# Reading the interface of a minibinder for 3-hydroxyanthranilate 3,4-dioxygenase

The target is bacterial 3-hydroxyanthranilate 3,4-dioxygenase. The site is largely helical, with contributions from a strand and loops, and mixes hydrophobic and charged side chains.

Target sequence: MEPLSTYHLKQWVDANKDYFNPPFRTNRLIVSHKDFMVMILRGPNTRLDFHIEPGDEFFYQVEGDMELHLKPEGEERRQVVKIKEGEIFVCPGGLPHSPRRFENTWGLVIERKRWPGEKEEFAWFCEKCDERVLSRVVDPDNIPVQVSRVYQEFNENEELRTCRACGYVFSETPMAERLGFLATKK

Starting minibinder, 63 residues: MTTEELQKMNREQLYAAMEAAFSAYGKVDQEQSEAGYNDPALEAKIDSLETLLFAIDAEMKKL

In silico complex, binder last:
């Protein structure tokens, strides 16, 4: 049973800084509810993939700014939303998004828990020209294994990391970033 | 699994160990979800699996 209590976000951040070790330990679940998860996130991150999930995702910046890169359907170029300290943003479900968090920044994210049968997708859009480079749908059964296979495929196959439109080549995603991402999928 | 055991593995064995570790991670995370992410013993198991995954990755990079 969840405790009936409040959280002071800035005080919590100040008291819990030592837990975080970016790019590895970049998030901590502070509230788990049957319908929602509430997480605190610390930048920086270097992961460049976009994530597509069915639920809306709520963002709030506790300290410092972040950018959220978006790739709306039918658009050739990404949009970049700057979420300043104290601001909120709601990313609609189904919108490809990629958080870009900077050193010494703190965010709050609220996500709903997945419903049975819902799938998630990972995509890489070229950092130079925004062409889709790789896209993979992840089966919700055994998310950590499914996500691991996507990153392993991406990392081992330079041709899959290469933009066919302009020749840009992504670097491999390091294990610390792969694990940091899995921690957000609670 | 020890560092010595990992050092004896070939690429195929390390990849299988990595998948097994991610599979175990998924099972422990499912248990934590059912416990409300408040069980310190399950958190310690996740920490151990993360440590193992870093060790496997390091050995794979040597090959």
């Amino acid at each position: 049973m969840e405790p009936l209590s409040t959280y002071h976000l800035k005080q919590w951040v100040d008291a819990n800084k030592d837990y975080f070790n970016p790019p590895f330990r970049t998030n901590r679940l502070i509230v788990s509810h049957k319908d929602f998860m509430v997480m605190i996130l610390r930048g920086p991150n270097t992961r460049l993939d976009f994530h597509i999930e069915p639920g809306d995702e709520f963002f709030y910046q506790v300290e410092g700014d972040m950018e959220l890169h978006l790739k709306p359907e039918g658009e050739e170029r990404r949009q970049v939303v700057k979420i300043k300290e104290g601001e909120i943003f709601v990313c609609p479900g189904g919108l490809p998004h990629s958080p870009r968090r900077f050193e010494n920044t703190w965010g709050l994210v609220i996500e709903r828990k997945r419903w049975p049968g819902e799938k998630e997708e990972f995509a890489w859009f070229c950092e130079k020209c925004d062409e889709r480079v790789l896209s993979r749908v992840v089966d919700p059964d055994n998310i950590p294994v499914q996500v691991s296979r996507v990153y392993q495929e991406f990392n081992e196959n330079e041709e899959l990391r290469t933009c066919r439109a302009c020749g840009y080549v992504f670097s491999e995603t390091p294990m610390a970033e792969r694990l940091g991402f899995l921690a957000t999928k609670k | 699994m020890t560092t010595e055991e990992l050092q004896k593995m070939n690429r195929e064995q390390l990849y299988a160990a990595m998948e097994a570790a991610f599979s175990a991670y998924g099972k422990v995370d499912q248990e934590q979800s059912e416990a409300g992410y408040n069980d310190p013993a399950l958190e310690a198991k996740i920490d151990s699996l993360e440590t193992l995954l870093f060790a496997i990755d390091a050995e794979m990079k040597k090959l």

All structures and binding effects here are computed, so experiments might show otherwise. Each candidate changes binder residues in the current lead, initially the starting design, and its changes carry forward only if it takes over.

## Aspartate in place of Ser23, valine in place of Leu53

Q: Ser23 grazes target Val145, and Leu53 rests on target Leu179. How would you characterise the impact of these changes on the bound state?

A: It is predicted to be greatly destabilised. Val53 adds target Ala176, but binder Phe54 loses Leu179. Asp23 brings charge beside nonpolar target Pro144 and Val145, a plausible cost, though this pair cannot isolate it.

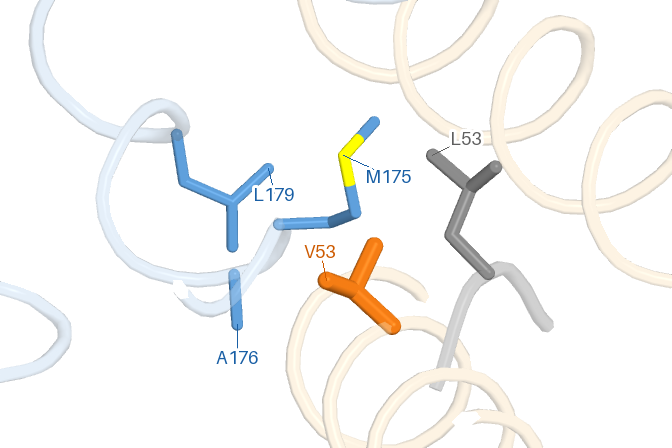
Valine (new, orange) in place of Leu53 (old, gray), with target Met175, Ala176 and Leu179 (blue). These views use one predicted model apiece and draw its polar contacts as dashes; the text goes by what most predictions agree on, which may be fewer bonds.

## Arginine in place of Glu19

Q: Glu19, on helix 2, forms a salt bridge with target Arg149. Does arginine make this a better binder?

A: No, predicted binding is about the same. Arg19 finds no lasting partner, suggesting that glutamate's bridge contributes little.

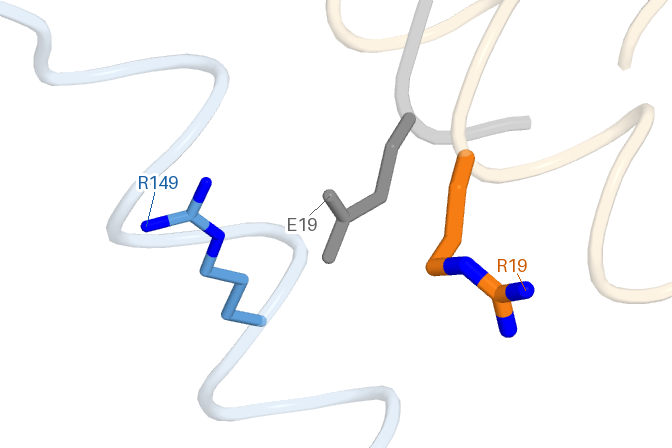
Arginine in place of Glu19, with target Arg149.

## Valine in place of Tyr25

Q: Tyr25 lies against target Pro144 and Leu182. Would the valine candidate bind less well than the current lead?

A: No, it is expected to bind about as well. Both contacts disappear, while binder Phe22 gains target Arg178, perhaps compensating.

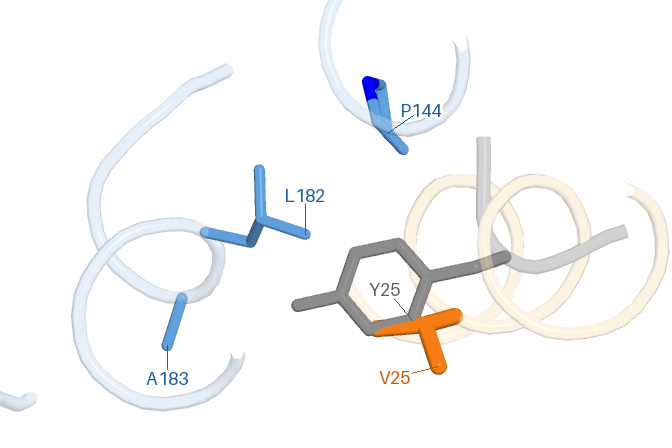
Valine in place of Tyr25, with target Pro144, Leu182 and Ala183.

## Leucine in place of Asp29

Q: Asp29, on helix 2, brushes target Lys186. Briefly: leucine here, and binding?

A: Predicted binding improves, making this the current lead. Leu29 settles against target Ala183, probably extending the hydrophobic interface.

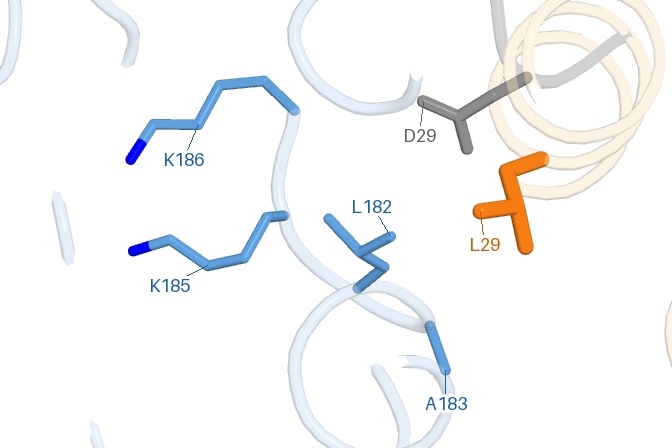
Leucine in place of Asp29, with target Ala183 and Lys186.

## Aspartate in place of Glu19

Q: Glu19 now touches target Val145 as well as pairing with Arg149. Could you assess whether aspartate makes a better or a worse binder?

A: A better one, by prediction, and it becomes the current lead. Asp19 keeps the Val145 contact and the bridge; its shorter side chain may sacrifice less freedom in making them.

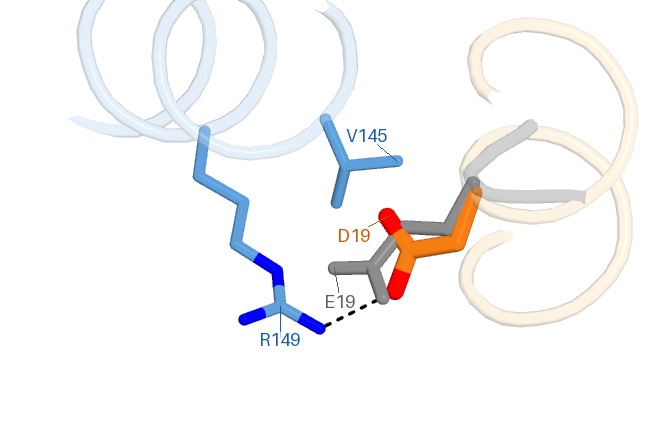
Aspartate in place of Glu19, with target Val145 and Arg149.

## Alanine in place of Ser23, lysine in place of Gln30

Q: Ser23 skims target Asn142 and Val145, and Gln30 leans on target Lys186. What happens to binding with both changes?

A: It is predicted to stay roughly unchanged. Ala23 still skims Val145, Lys30 holds no partner, and binder Lys61 pairs with target Glu172. Loss and gain may cancel.

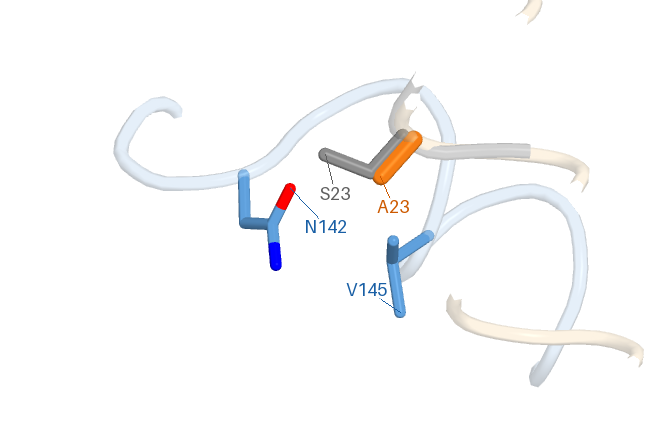
Alanine in place of Ser23, with target Asn142 and Val145.

## Phenylalanine in place of Met18

Q: Met18, on helix 2, sits against target Met175. How does phenylalanine affect the bound state?

A: The modelled complex is strongly destabilised. Phe18 adds target Arg178, but the binder shifts. Despite new contacts elsewhere, its Asp19 bridge breaks, its Phe22 leaves Met175 and its Tyr37 leaves target Leu29. The rigid ring probably fits poorly.

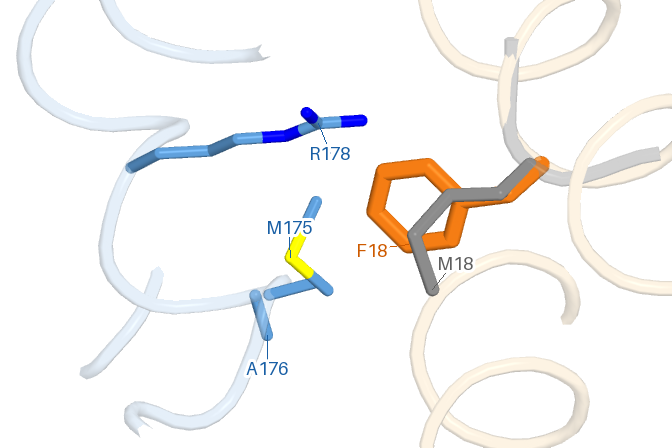
Phenylalanine in place of Met18, with the old binder overlaid on the new pose beside target Met175 and Arg178.

## Serine in place of Asp57

Q: Asp57, on helix 3, contacts target Met175. Does serine make this a better binder?

A: No, a worse one is predicted. Ser57 also meets Met175, so the contacts leave this unexplained.

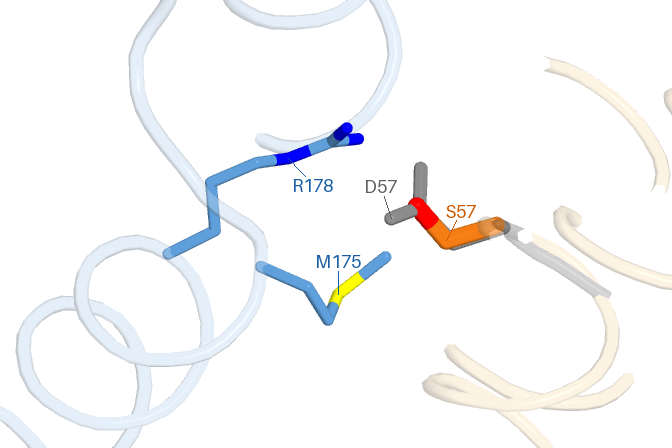
Serine in place of Asp57, with target Met175 and Arg178.

## Glutamate in place of Gly26

Q: Gly26 only just reaches target Pro144. Would the glutamate candidate bind less well than the current lead?

A: Yes, weaker binding is expected, although binder Lys61 pairs with target Glu172. Glu26 presses against Pro144, whose nonpolar ring may suit a charge poorly.

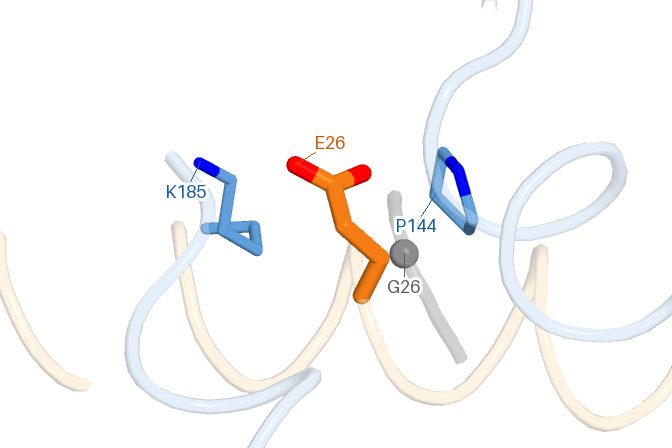
Glutamate in place of Gly26, with target Pro144 and Lys185.

## Leucine in place of Phe22, glutamine in place of Glu50

Q: Phe22 nestles among target Val145, Ser148, Met175, Leu179 and Leu182. Glu50 touches target Phe24 and Leu179 and bridges to Arg25. Briefly: these changes, and binding?

A: They severely impair predicted binding. Leu22 retains only Ser148, and Gln50 merely grazes Leu179. Lost packing at either position could be responsible.

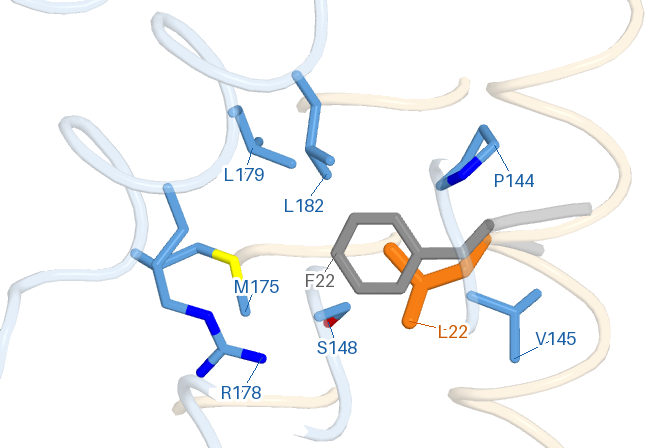
Leucine in place of Phe22, with target Val145, Ser148, Met175, Leu179 and Leu182.

## Histidine in place of Tyr15, isoleucine in place of Glu50

Q: Tyr15 contacts target Gln152 and Glu156, hydrogen bonding to the latter. Glu50 meets target Phe24, Leu179 and Arg25. Would you judge this candidate a better or a worse binder?

A: Better, as modelled, and it becomes the current lead. His15 keeps the hydrogen bond, while Ile50 keeps Phe24 and Leu179 without the salt bridge. Binder Tyr25 gains a hydrogen bond to Leu179's backbone, and binder Lys61 pairs with target Glu172. Isoleucine plausibly suits its oily neighbours, but neither change can claim sole credit.

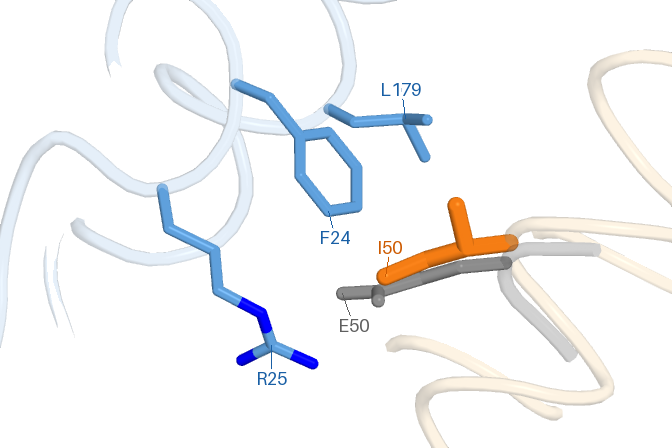
Isoleucine in place of Glu50, with target Phe24, Arg25 and Leu179.

## Leucine in place of Met18, isoleucine in place of Tyr37

Q: Met18 spans target Gln152 and Met175. Tyr37, in a loop, covers target Arg28 and Leu29, hydrogen bonding to Leu29's backbone. What happens to binding if we change both?

A: Computed binding weakens. Leu18 keeps only Gln152 and Ile37 only Arg28; both may lack the necessary reach.

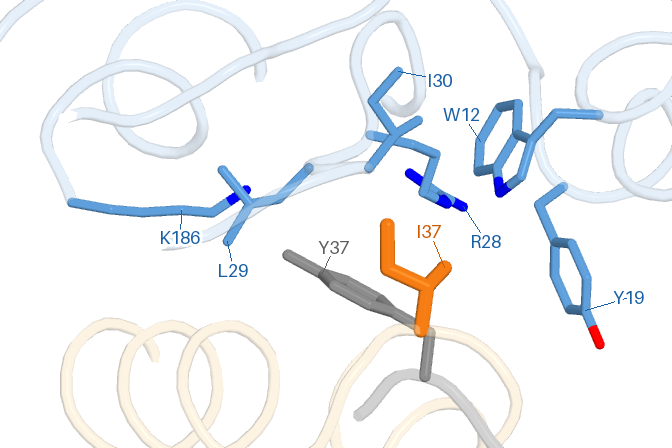
Isoleucine in place of Tyr37, with target Arg28 and Leu29.

## Glycine in place of Asp19

Q: Asp19 touches target Val145 and pairs with Arg149. How would you describe glycine's impact on the bound state?

A: A large destabilisation is predicted. Binder His15 gains target Gln152, but the bridges from position 19 and binder Lys61 vanish. Since arginine drops the Arg149 bridge without evident cost, glycine's tendency to loosen helices may also matter.

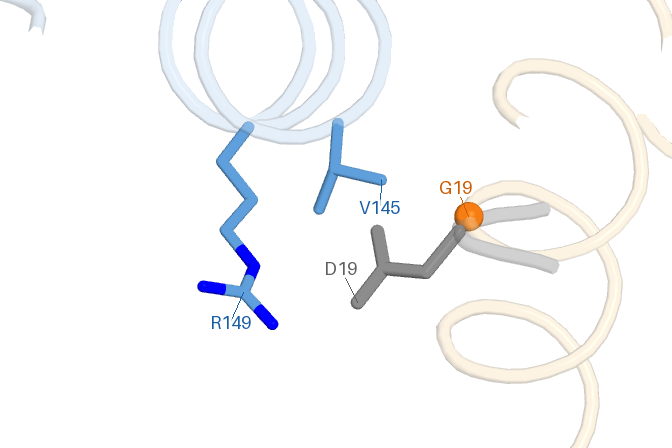
Glycine in place of Asp19, with target Val145 and Arg149.

## Phenylalanine in place of Met18, asparagine in place of Phe22

Q: Met18 contacts target Gln152 and Met175; Phe22 meets target Ser148, Met175, Arg178, Leu179 and Leu182. Do these changes make a better binder?

A: No, a far worse one is predicted. Phe18 touches Met175 and Arg178, while Asn22 offers only a hydrogen bond to target Pro144's backbone, probably a poor exchange for aromatic packing.

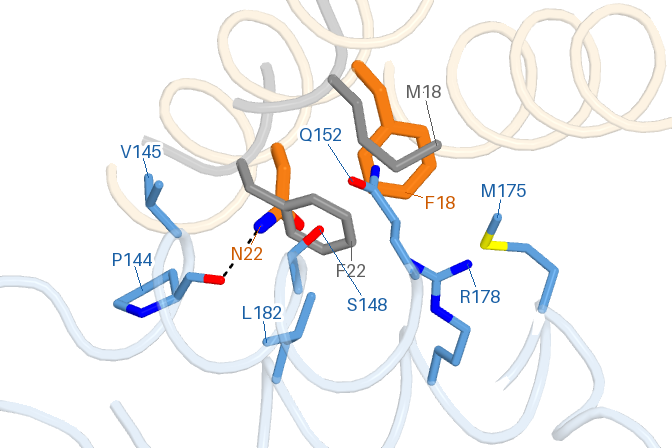
Phenylalanine in place of Met18 and asparagine in place of Phe22, with target Pro144, Met175 and Arg178.

## Valine in place of Leu53

Q: Leu53, on helix 3, now rests on target Met175. Would valine alone weaken binding?

A: No, modelled binding is comparable. Val53 reaches target Met175 and Leu179. This points to Asp23 as the likelier problem in the first candidate, although the surrounding design differs.

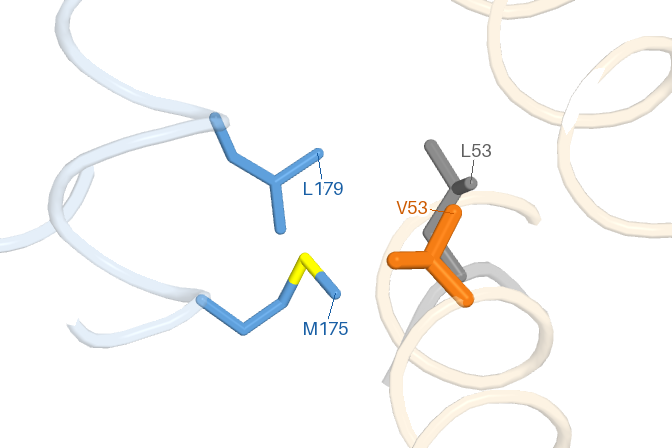
Valine in place of Leu53, with target Met175 and Leu179.

## Threonine in place of Ser23

Q: Ser23 lightly touches target Asn142 and Val145. Briefly: threonine, and binding?

A: It impairs predicted binding. Thr23 only grazes target Pro144 and Val145, which explains little; its branched side chain may suit the helix less well.

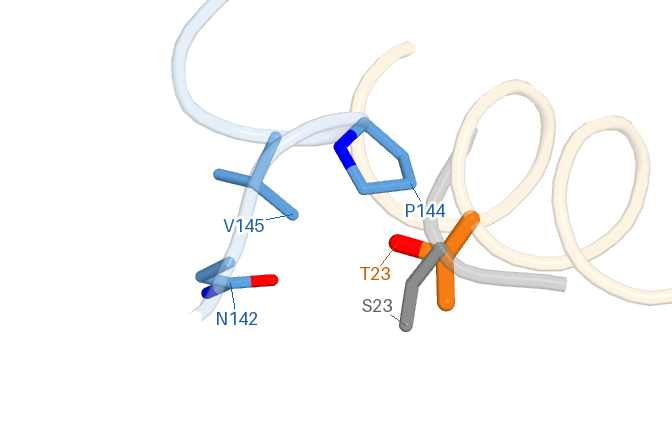
Threonine in place of Ser23, with target Asn142, Pro144 and Val145.

## Alanine in place of Ser23

Q: Ser23 remains beside target Asn142 and Val145. Could you assess whether alanine alone gives a better or a worse binder?

A: Neither; predicted binding stays comparable. Ala23 brushes the same residues as threonine does, suggesting that smallness matters more than a hydroxyl.

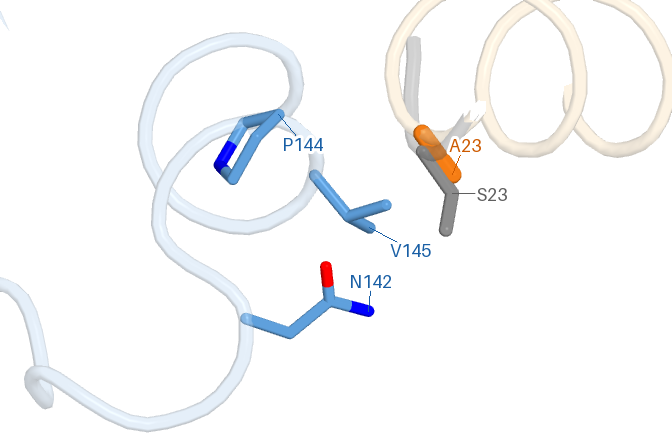
Alanine in place of Ser23, with target Asn142, Pro144 and Val145.

## Asparagine in place of Met60

Q: Met60, on helix 3, skims target Gln152 and Glu156. What happens to binding if we go with asparagine?

A: It is expected to weaken, even though Asn60 hydrogen bonds to Glu156. Asparagine's low helix preference may outweigh that bond.

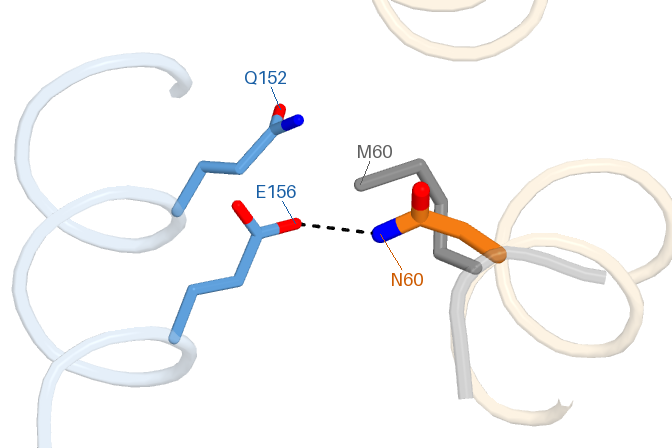
Asparagine in place of Met60, with target Gln152 and Glu156.

## What this target wants from a binder

The best candidate overall carries His15, Asp19, Leu29 and Ile50. It is predicted to bind far better than the start, with a confidently modelled interface.

Final sequence: MTTEELQKMNREQLHAAMDAAFSAYGKVLQEQSEAGYNDPALEAKIDSLITLLFAIDAEMKKL

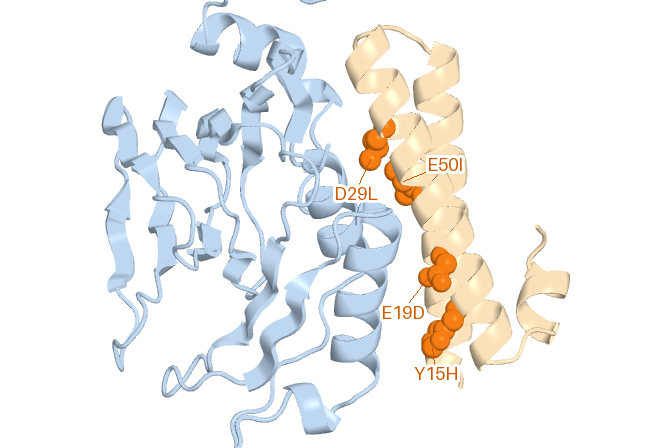
The final complex, with the target pale blue, the binder pale orange and changed side chains as orange spheres.

The predictions favor a hydrophobic centre: flexible Met18 and aromatic Phe22 on the binder against target Met175, with binder Ile50 and Phe54 covering target Phe24 and Leu179. Around it, they favor binder Leu29 on target Ala183, binder Tyr37 along the target strand, and a short acid at binder position 19 facing target Arg149. Binder His15 bonds to target Glu156, though its benefit is seen only together with Ile50.

Within the binder, they favor keeping positions 23 and 26 small and uncharged and retaining Asp57 and Met60, while positions 25 and 53 tolerate valine. They weigh against phenylalanine at 18, glycine at 19 and, judging from paired changes, giving up the ring at 22.